A glutamate juts from a helix in the middle of this binding site, flanked by other acidic residues and patches of hydrophobic surface. The target is a DUF86 domain-containing protein from a Dehalococcoidia bacterium, and the binder is a nanobody.

Target sequence: MSIRPDAVQLLDHMAEATELITHWTADRTLEGYLRDIYLRSAVERQFIIIGEAMNLLREVEPSAENRISEYRSIISFRNVLVHEFFQVDDSRVWNTVKEHLPTLHGEVAELIREYER

Starting nanobody: QVQLVESGGGLVQAGGSLRLSCAVSGRISRISAMGWFRQAPGKEREFVATISWLFGSTLYADSVKGRFTISRDTAKNMVFLQMNSLKIEDTALYYCAVNRVSLDPYPTGLEEYDYWGQGTQVTVSS

The two are predicted to dock like this:
Amino acid sequence: MSIRPDAVQLLDHMAEATELITHWTADRTLEGYLRDIYLRSAVERQFIIIGEAMNLLREVEPSAENRISEYRSIISFRNVLVHEFFQVDDSRVWNTVKEHLPTLHGEVAELIREYER
Amino acid sequence: QVQLVESGGGLVQAGGSLRLSCAVSGRISRISAMGWFRQAPGKEREFVATISWLFGSTLYADSVKGRFTISRDTAKNMVFLQMNSLKIEDTALYYCAVNRVSLDPYPTGLEEYDYWGQGTQVTVSS
Repeated sequence: MSIRPDAVQLLDHMAEATELITHWTADRTLEGYLRDIYLRSAVERQFIIIGEAMNLLREVEPSAENRISEYRSIISFRNVLVHEFFQVDDSRVWNTVKEHLPTLHGEVAELIREYER
Repeated sequence: QVQLVESGGGLVQAGGSLRLSCAVSGRISRISAMGWFRQAPGKEREFVATISWLFGSTLYADSVKGRFTISRDTAKNMVFLQMNSLKIEDTALYYCAVNRVSLDPYPTGLEEYDYWGQGTQVTVSS
């Protein structure tokens, strides 16, 4: 109970994870990503962190859920990575990185700045 | 409260060197980048250099490239600007600034920085 991170700390974990993924994949291609198990493992670990931070955010700041447009999709994606690892679609992970992560980061950044005001 | 304190400014002859320091104190859980900006009399504040906090990668304004070096100490929450081969046109009030959160590893715009120092004066004489 007394060791749970607050909303800003959770949002910071999401932001950092997103920045790491973006940095690691910036100069890569889908083909290169598919061939690089080290990179895929690193990216998946950060998505798991994002999803878990989002689950905890719902508990500590429920109103934030309405501010994150892909909230349920991100949690569902994390559940596949953790519980259905044998069904992970690497191309889908890559598409999520390129098409959806920037939006998540922007929404998270806005919340961080609002909550610190 | 977050506070940024610059130091190391002063008067120096053209061709000389100065090293600026900036310390971040107060309650801040994470930094995405830190930067240096400057404002000469009668001019708008302009970008000088930025450094990614997580990755250490850097970007410089063309006017200082090759002469200035930005560096960081993440353990102490400090950023530095080594200024060599100083020119009269480098005379300005130099500000450090914190980018709290950004996906862009090279934030150069004033609006991307959330916290600002009071500035330290650098005066370059002929």

Every structure and every verdict on binding here comes from computation, not experiment. Residues are numbered sequentially along each chain, with no antibody numbering scheme.

That glutamate is the target's Glu19. The nanobody's CDR1 loop meets it and its acidic neighbours Asp12 and Glu16, CDR2 lies against Leu20 and His23, and CDR3 reaches across to the helix running from Pro102 to Glu116. Each mutant is built from the best design so far, called the parent, and compared with it.

## R30H + V101E

The binder's Arg30, in CDR1, packs against the target's Asp12 and Glu16 and forms salt bridges with Glu16 and Glu19. Its Val101, in CDR3, touches the target's Ala109 and makes a backbone hydrogen bond to Arg113. What would you expect R30H + V101E to do to binding strength?

Probably weaken it greatly. No reliable bound structure emerges. Histidine is short and mostly uncharged, while glutamate brings charge to a nonpolar contact, so either could be responsible.

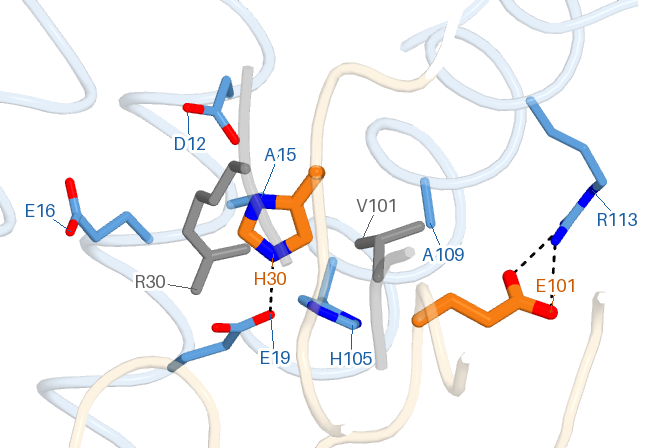
R30H + V101E near the target's Asp12, Glu16, Glu19, Ala109 and Arg113, with old side chains gray, new ones orange and target residues blue. Throughout, dashed lines are the polar contacts of just the one model drawn; the description keeps to bonds found in a majority of the models.

## R30S

Here the binder's Arg30 changes alone, trading its long reach to the target's acidic residues for a small hydroxyl side chain. Would swapping the parent for R30S improve our hit?

No, the prediction is a major setback. The complex cannot be modelled with confidence, presumably because serine has neither the length nor the charge to bridge Glu16 and Glu19.

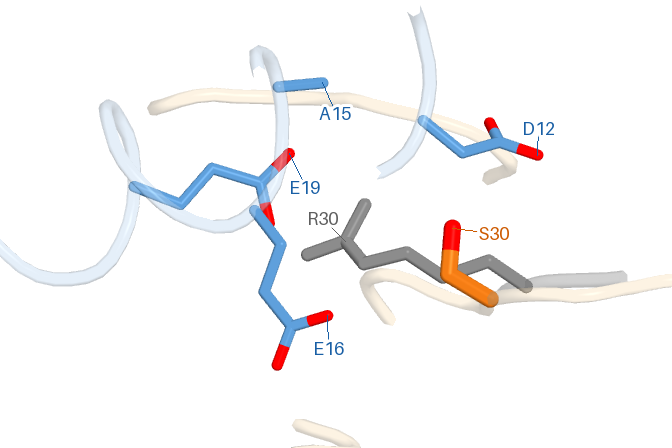
R30S beside the target's Asp12, Ala15, Glu16 and Glu19.

## R100I + S102A

In CDR3, Arg100 forms salt bridges with the target's Asp12 and Glu116 and rests on Ile112. The binder's Ser102 only grazes Glu19 and His105. Would you expect R100I + S102A to help the binder engage?

No, it should hinder engagement. Ile100 touches the target's Arg113, and Ala102 makes a backbone hydrogen bond to His105. Other contacts shift, with the binder's Leu103 leaving Thr18 and Glu19. Isoleucine may be a poor neighbour for two carboxylates, though the paired changes prevent firm blame.

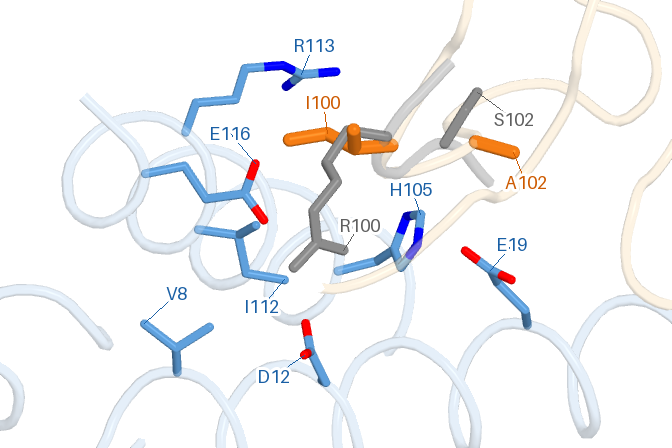
R100I + S102A with the target's Asp12, Glu19, His105, Ile112, Arg113 and Glu116.

## R30Q

Glutamine offers some of the length of the binder's Arg30, and can hydrogen-bond to its salt-bridge partners Glu16 and Glu19. With R30Q, is binding tightened or loosened?

Loosened considerably, by the look of the prediction. The mutant finds no dependable placement, which suggests that a neutral amide cannot replace a positive charge here.

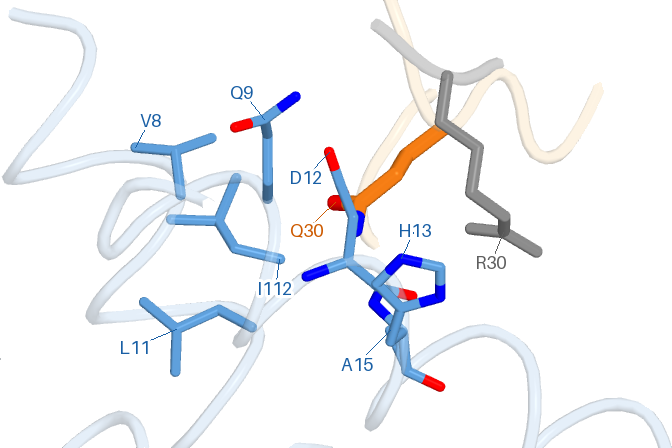
R30Q laid onto the parent's pose, near the target's Val8, Asp12, His13 and Ala15.

## D114E

The binder's Asp114, in CDR3, both packs against the target's Arg113 and forms a salt bridge with it. What is D114E likely to do to binding?

Likely diminish it. Glu114 keeps the salt bridge but loses the packing, so close fit may matter here beyond charge pairing.

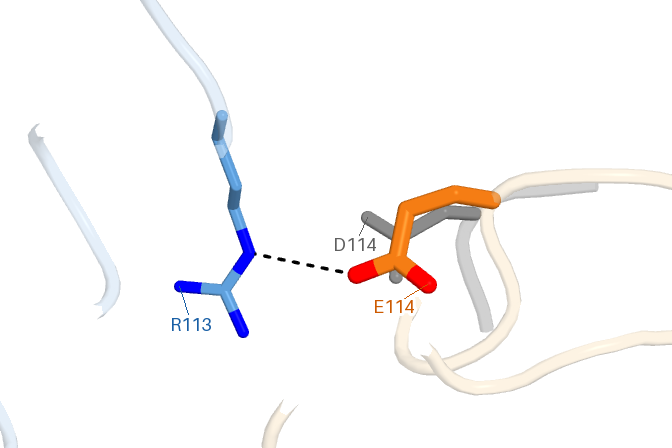
D114E beside the target's Arg113.

## S32G + S102A

Ser32, in CDR1, hydrogen-bonds to the target's Glu19, while Ser102, in CDR3, lightly brushes Glu19 and His105. What would you expect S32G + S102A to do to binding strength, if anything?

Probably nothing, so the parent stays. Gly32 makes no lasting contact, and Ala102 remains at the fringe. The binder's Val101 gains the target's His105, while Leu103 loses Thr18 and Glu19. Neither hydroxyl seems essential, although opposing effects could cancel.

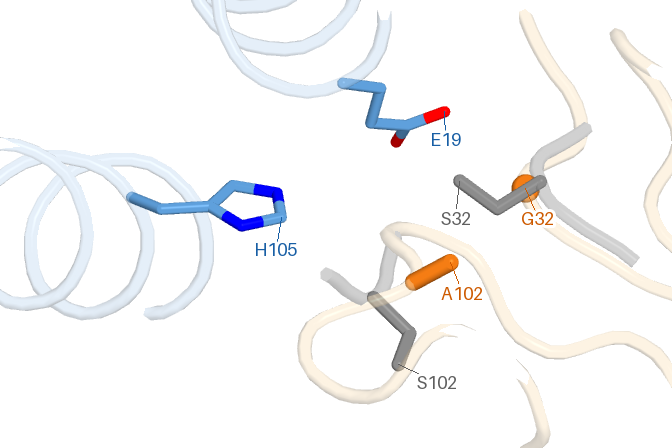
S32G + S102A near the target's Glu19 and His105.

## L54F

Leu54, in CDR2, packs against the target's Leu20. Would swapping the parent for L54F improve our hit?

No, a setback is predicted. Phe54 loses Leu20 and only skims Glu16. The binder's Ser102 gains a backbone hydrogen bond to Glu19, but Leu103 loses Thr18. The rigid ring apparently fits this spot less well than a branched chain.

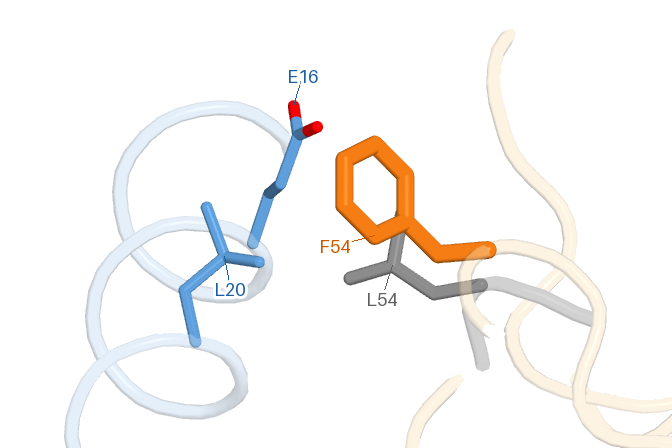
L54F with the target's Glu16 and Leu20.

## R30K + L103Y

The binder's Arg30 bridges the target's Glu16 and Glu19. Leu103, in CDR3, nestles among the target's Thr18, Glu19, Thr22, Pro102 and His105. Would you expect R30K + L103Y to help the binder engage?

No, it should hinder engagement severely. No trustworthy complex is obtained. Tyrosine may be too large for the niche, and lysine offers fewer hydrogen bonds than arginine, but this mutant cannot separate the two.

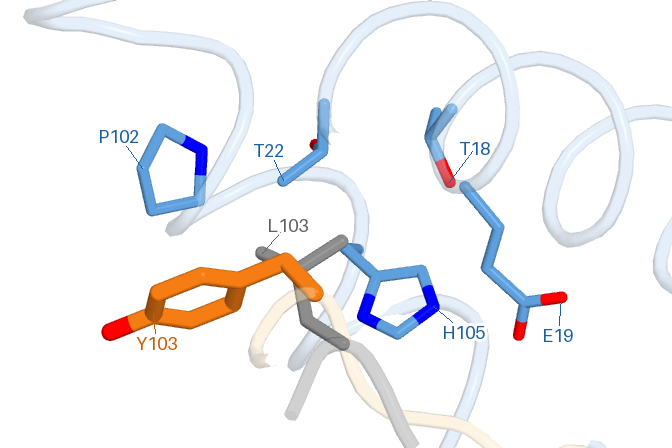
L103Y, one change in this pair, among the target's Thr18, Glu19, Thr22, Pro102 and His105.

## D114P

Proline now replaces the binder's Asp114, which lies against the target's Arg113 and pairs with its charge. With D114P, is binding tightened or loosened?

Sharply loosened, according to the model, which cannot settle on a bound arrangement. Besides removing aspartate's contacts, proline restricts the backbone and may distort the base of CDR3.

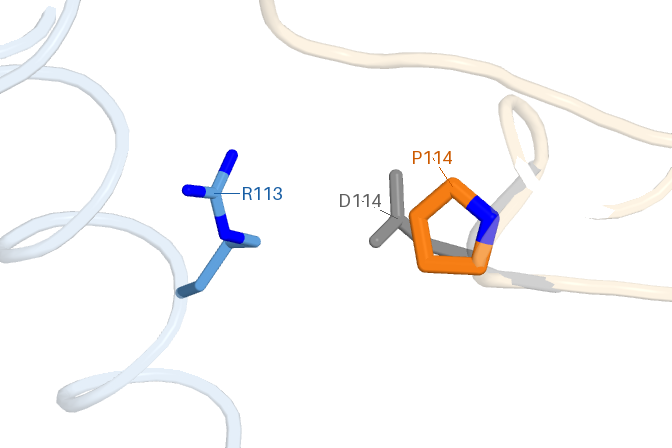
D114P beside the target's Arg113.

## T58I + D114W

Thr58, in CDR2, has no steady contact with the target, whereas the binder's Asp114 has its packing and salt bridge with Arg113. What is T58I + D114W likely to do to binding?

Likely enhance it, and this mutant becomes the parent. Trp114 packs against the target's Ile112 and Arg113, while Ile58 stays out of contact. The binder's Ser102 gains a backbone hydrogen bond to Glu19, and Val101 loses its bond to Arg113. A broad ring covering nonpolar surface is a plausible explanation, though a contribution from T58I cannot be excluded.

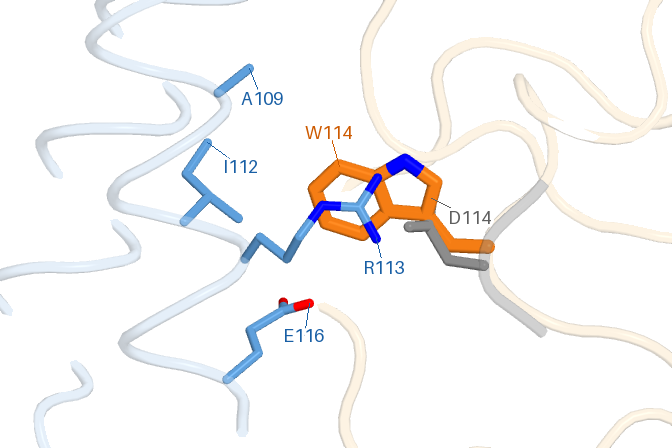
D114W with the target's Ala109, Ile112, Arg113 and Glu116.

## S32A

The binder's Ser32 still donates its hydrogen bond to the target's Glu19. What would you expect S32A to do to binding strength?

Probably strengthen it, so S32A is carried forward. Ala32 hardly touches Glu19. The binder's Arg27 gains a salt bridge with the target's Asp6, and Leu54 loses contact with Glu16. The local contacts do not explain the gain, but the hydroxyl again looks dispensable.

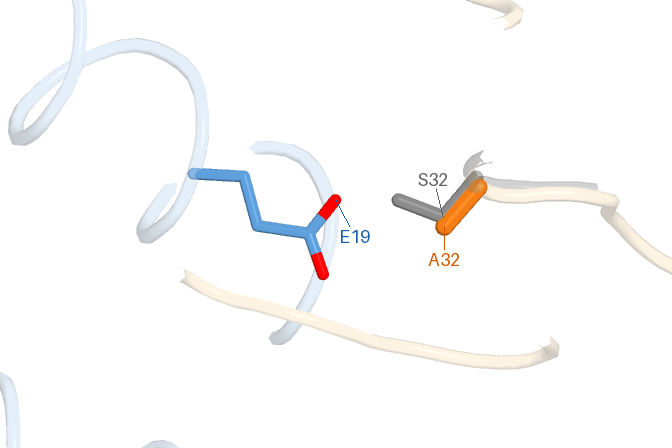
S32A near the target's Glu19.

## S102P

In this parent, the binder's Ser102 hydrogen-bonds through its backbone to the target's Glu19. Would swapping the parent for S102P improve our hit?

No, it is a predicted setback. Pro102 packs against Glu19 without the hydrogen bond. Next door, Val101 trades the target's His105 for Ile112, and Leu103 loses Thr18 and Glu19. Proline has no backbone NH to donate and may also reshape the loop.

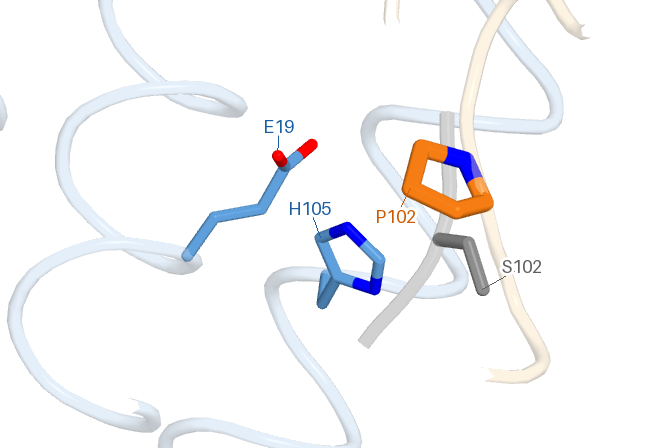
S102P with the target's Glu19 and His105.

## W114Q

The binder's Trp114 covers the target's Ile112 and Arg113. Would you expect W114Q to help the binder engage?

No, it should hinder engagement a great deal. Gln114 makes only glancing contact with Arg113. The binder's Arg27 also loses Asp6, and Leu103 loses Glu19. Since only one residue changes, this supports the idea that the tryptophan's large surface is valuable.

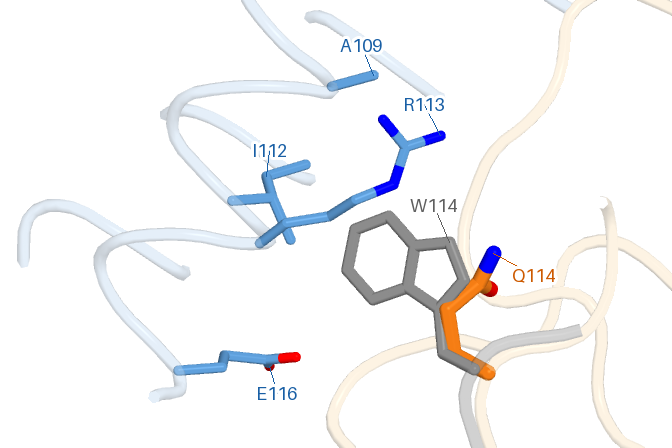
W114Q near the target's Ala109, Ile112, Arg113 and Glu116.

## R30K

The binder's Arg30 now forms salt bridges with the target's Asp12 and Glu19 while packing against Asp12 and Glu16. With R30K alone, is binding tightened or loosened?

Loosened, by the look of the model. Lys30 keeps the packing but forms a salt bridge only with Glu16, which Leu54 also touches again. Positive charge seems to do part of the job, with arginine's forked tip better able to span separate carboxylates.

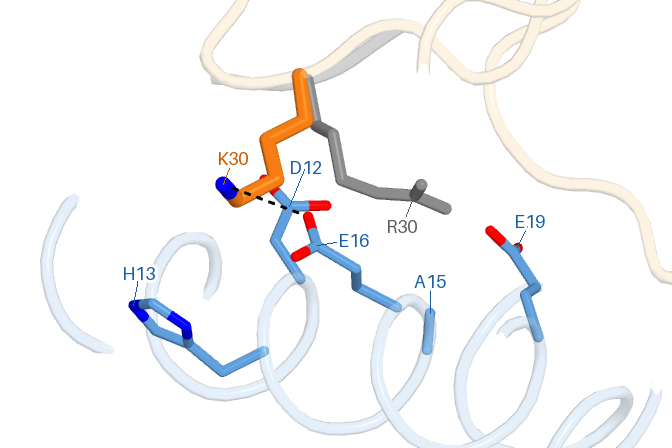
R30K among the target's Asp12, His13, Ala15, Glu16 and Glu19.

## L54F + R100K

The binder's Leu54 sits on the target's Leu20, and Arg100 bridges Asp12 and Glu116 while touching Ile112. What is L54F + R100K likely to do to binding?

Likely diminish it drastically, leaving no credible bound pose. L54F was already unfavorable in an earlier parent. Lysine may add to the damage, but its share is unknown.

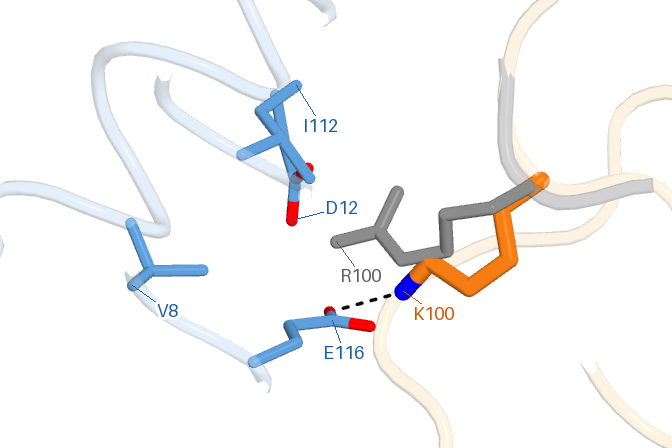
R100K, one change in this pair, near the target's Val8, Asp12, Ile112 and Glu116.

## R100S

This time serine replaces the binder's Arg100, with its two salt bridges to Asp12 and Glu116 and its contact with Ile112. What would you expect R100S to do to binding strength?

Probably strengthen it, and the mutant becomes the parent. Ser100 hydrogen-bonds to the target's Glu116. In CDR1, Arg27 leaves Asp6 to pack against the target's Tyr115 and hydrogen-bond to its backbone, Ser29 gains Val8, and Arg30 loses its packing on Glu16. A small polar residue may let CDR1 settle closer while still satisfying Glu116, which isoleucine could not do.

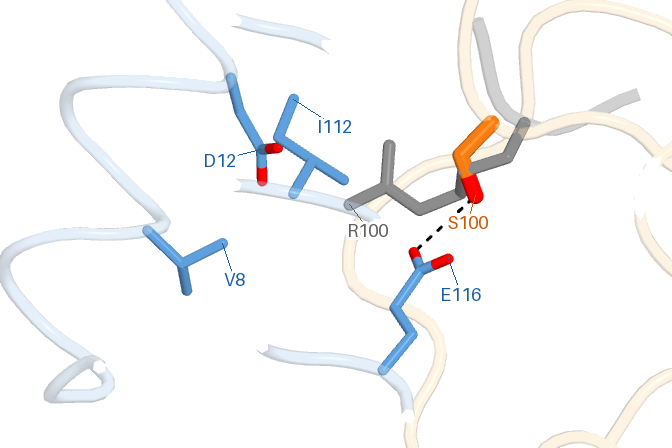
R100S with the target's Val8, Asp12, Ile112 and Glu116.

## V101D

The binder's Val101 now packs against the target's His105 and Ala109. Would swapping the parent for V101D improve our hit?

No, a large setback is predicted, with no convincing complex. Burying a carboxylate against this largely nonpolar patch is probably costly, which could also apply to the earlier V101E.

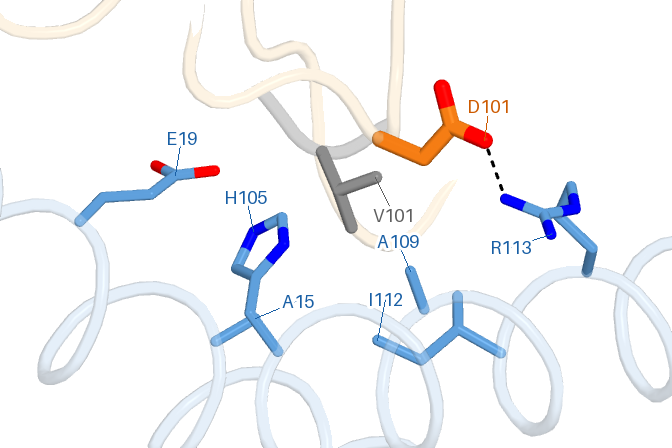
V101D near the target's Glu19, His105, Ala109 and Ile112.

## F55N

Phe55, in CDR2, rests on the target's Leu20 and His23. Would you expect F55N to help the binder engage?

No, it should hinder engagement markedly. The binder's position becomes uncertain, probably because a small polar amide cannot cover the surface that the ring did.

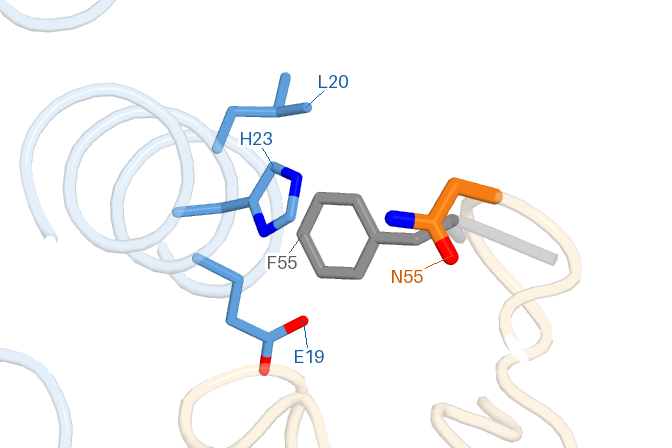
F55N laid onto the parent's pose, near the target's Glu19, Leu20 and His23.

## What the target asks of a binder

The best design carries S32A + T58I + R100S + W114 in place of Asp114, four changes in all. It has a confidently modelled interface and is predicted to bind far better than the starting nanobody.

Final nanobody: QVQLVESGGGLVQAGGSLRLSCAVSGRISRIAAMGWFRQAPGKEREFVATISWLFGSILYADSVKGRFTISRDTAKNMVFLQMNSLKIEDTALYYCAVNSVSLDPYPTGLEEYWYWGQGTQVTVSS

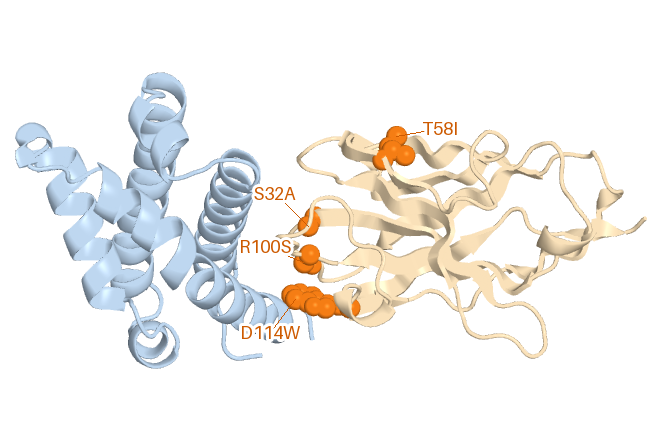
The whole final complex, with the target pale blue, the binder pale orange and side chains that differ from the start as orange spheres.

The predictions favor arginine at binder position 30, facing the target's Asp12 and Glu19, with even lysine falling short. Elsewhere, charge pairing counts for less. Serine at 100 is preferred to arginine beside Glu116, and the preferred design has tryptophan at 114, spread over Ala109, Ile112 and Arg113. Alanine suits position 32.

They also favor hydrophobic contacts that fit: Leu54 and Phe55 over the target's Leu20, with the ring reaching His23, and Val101 against His105 and Ala109. The binder's Leu103 stays in its niche by Thr18 and Thr22, though it was never changed alone. Its Arg27, Ser29 and Tyr115 gather around the target's Glu116 and remain untested.

The changes to avoid, on these predictions, are a neutral residue at 30, an acid at 101, proline at 102 or 114, phenylalanine at 54, and an amide in place of the ring at 55 or 114.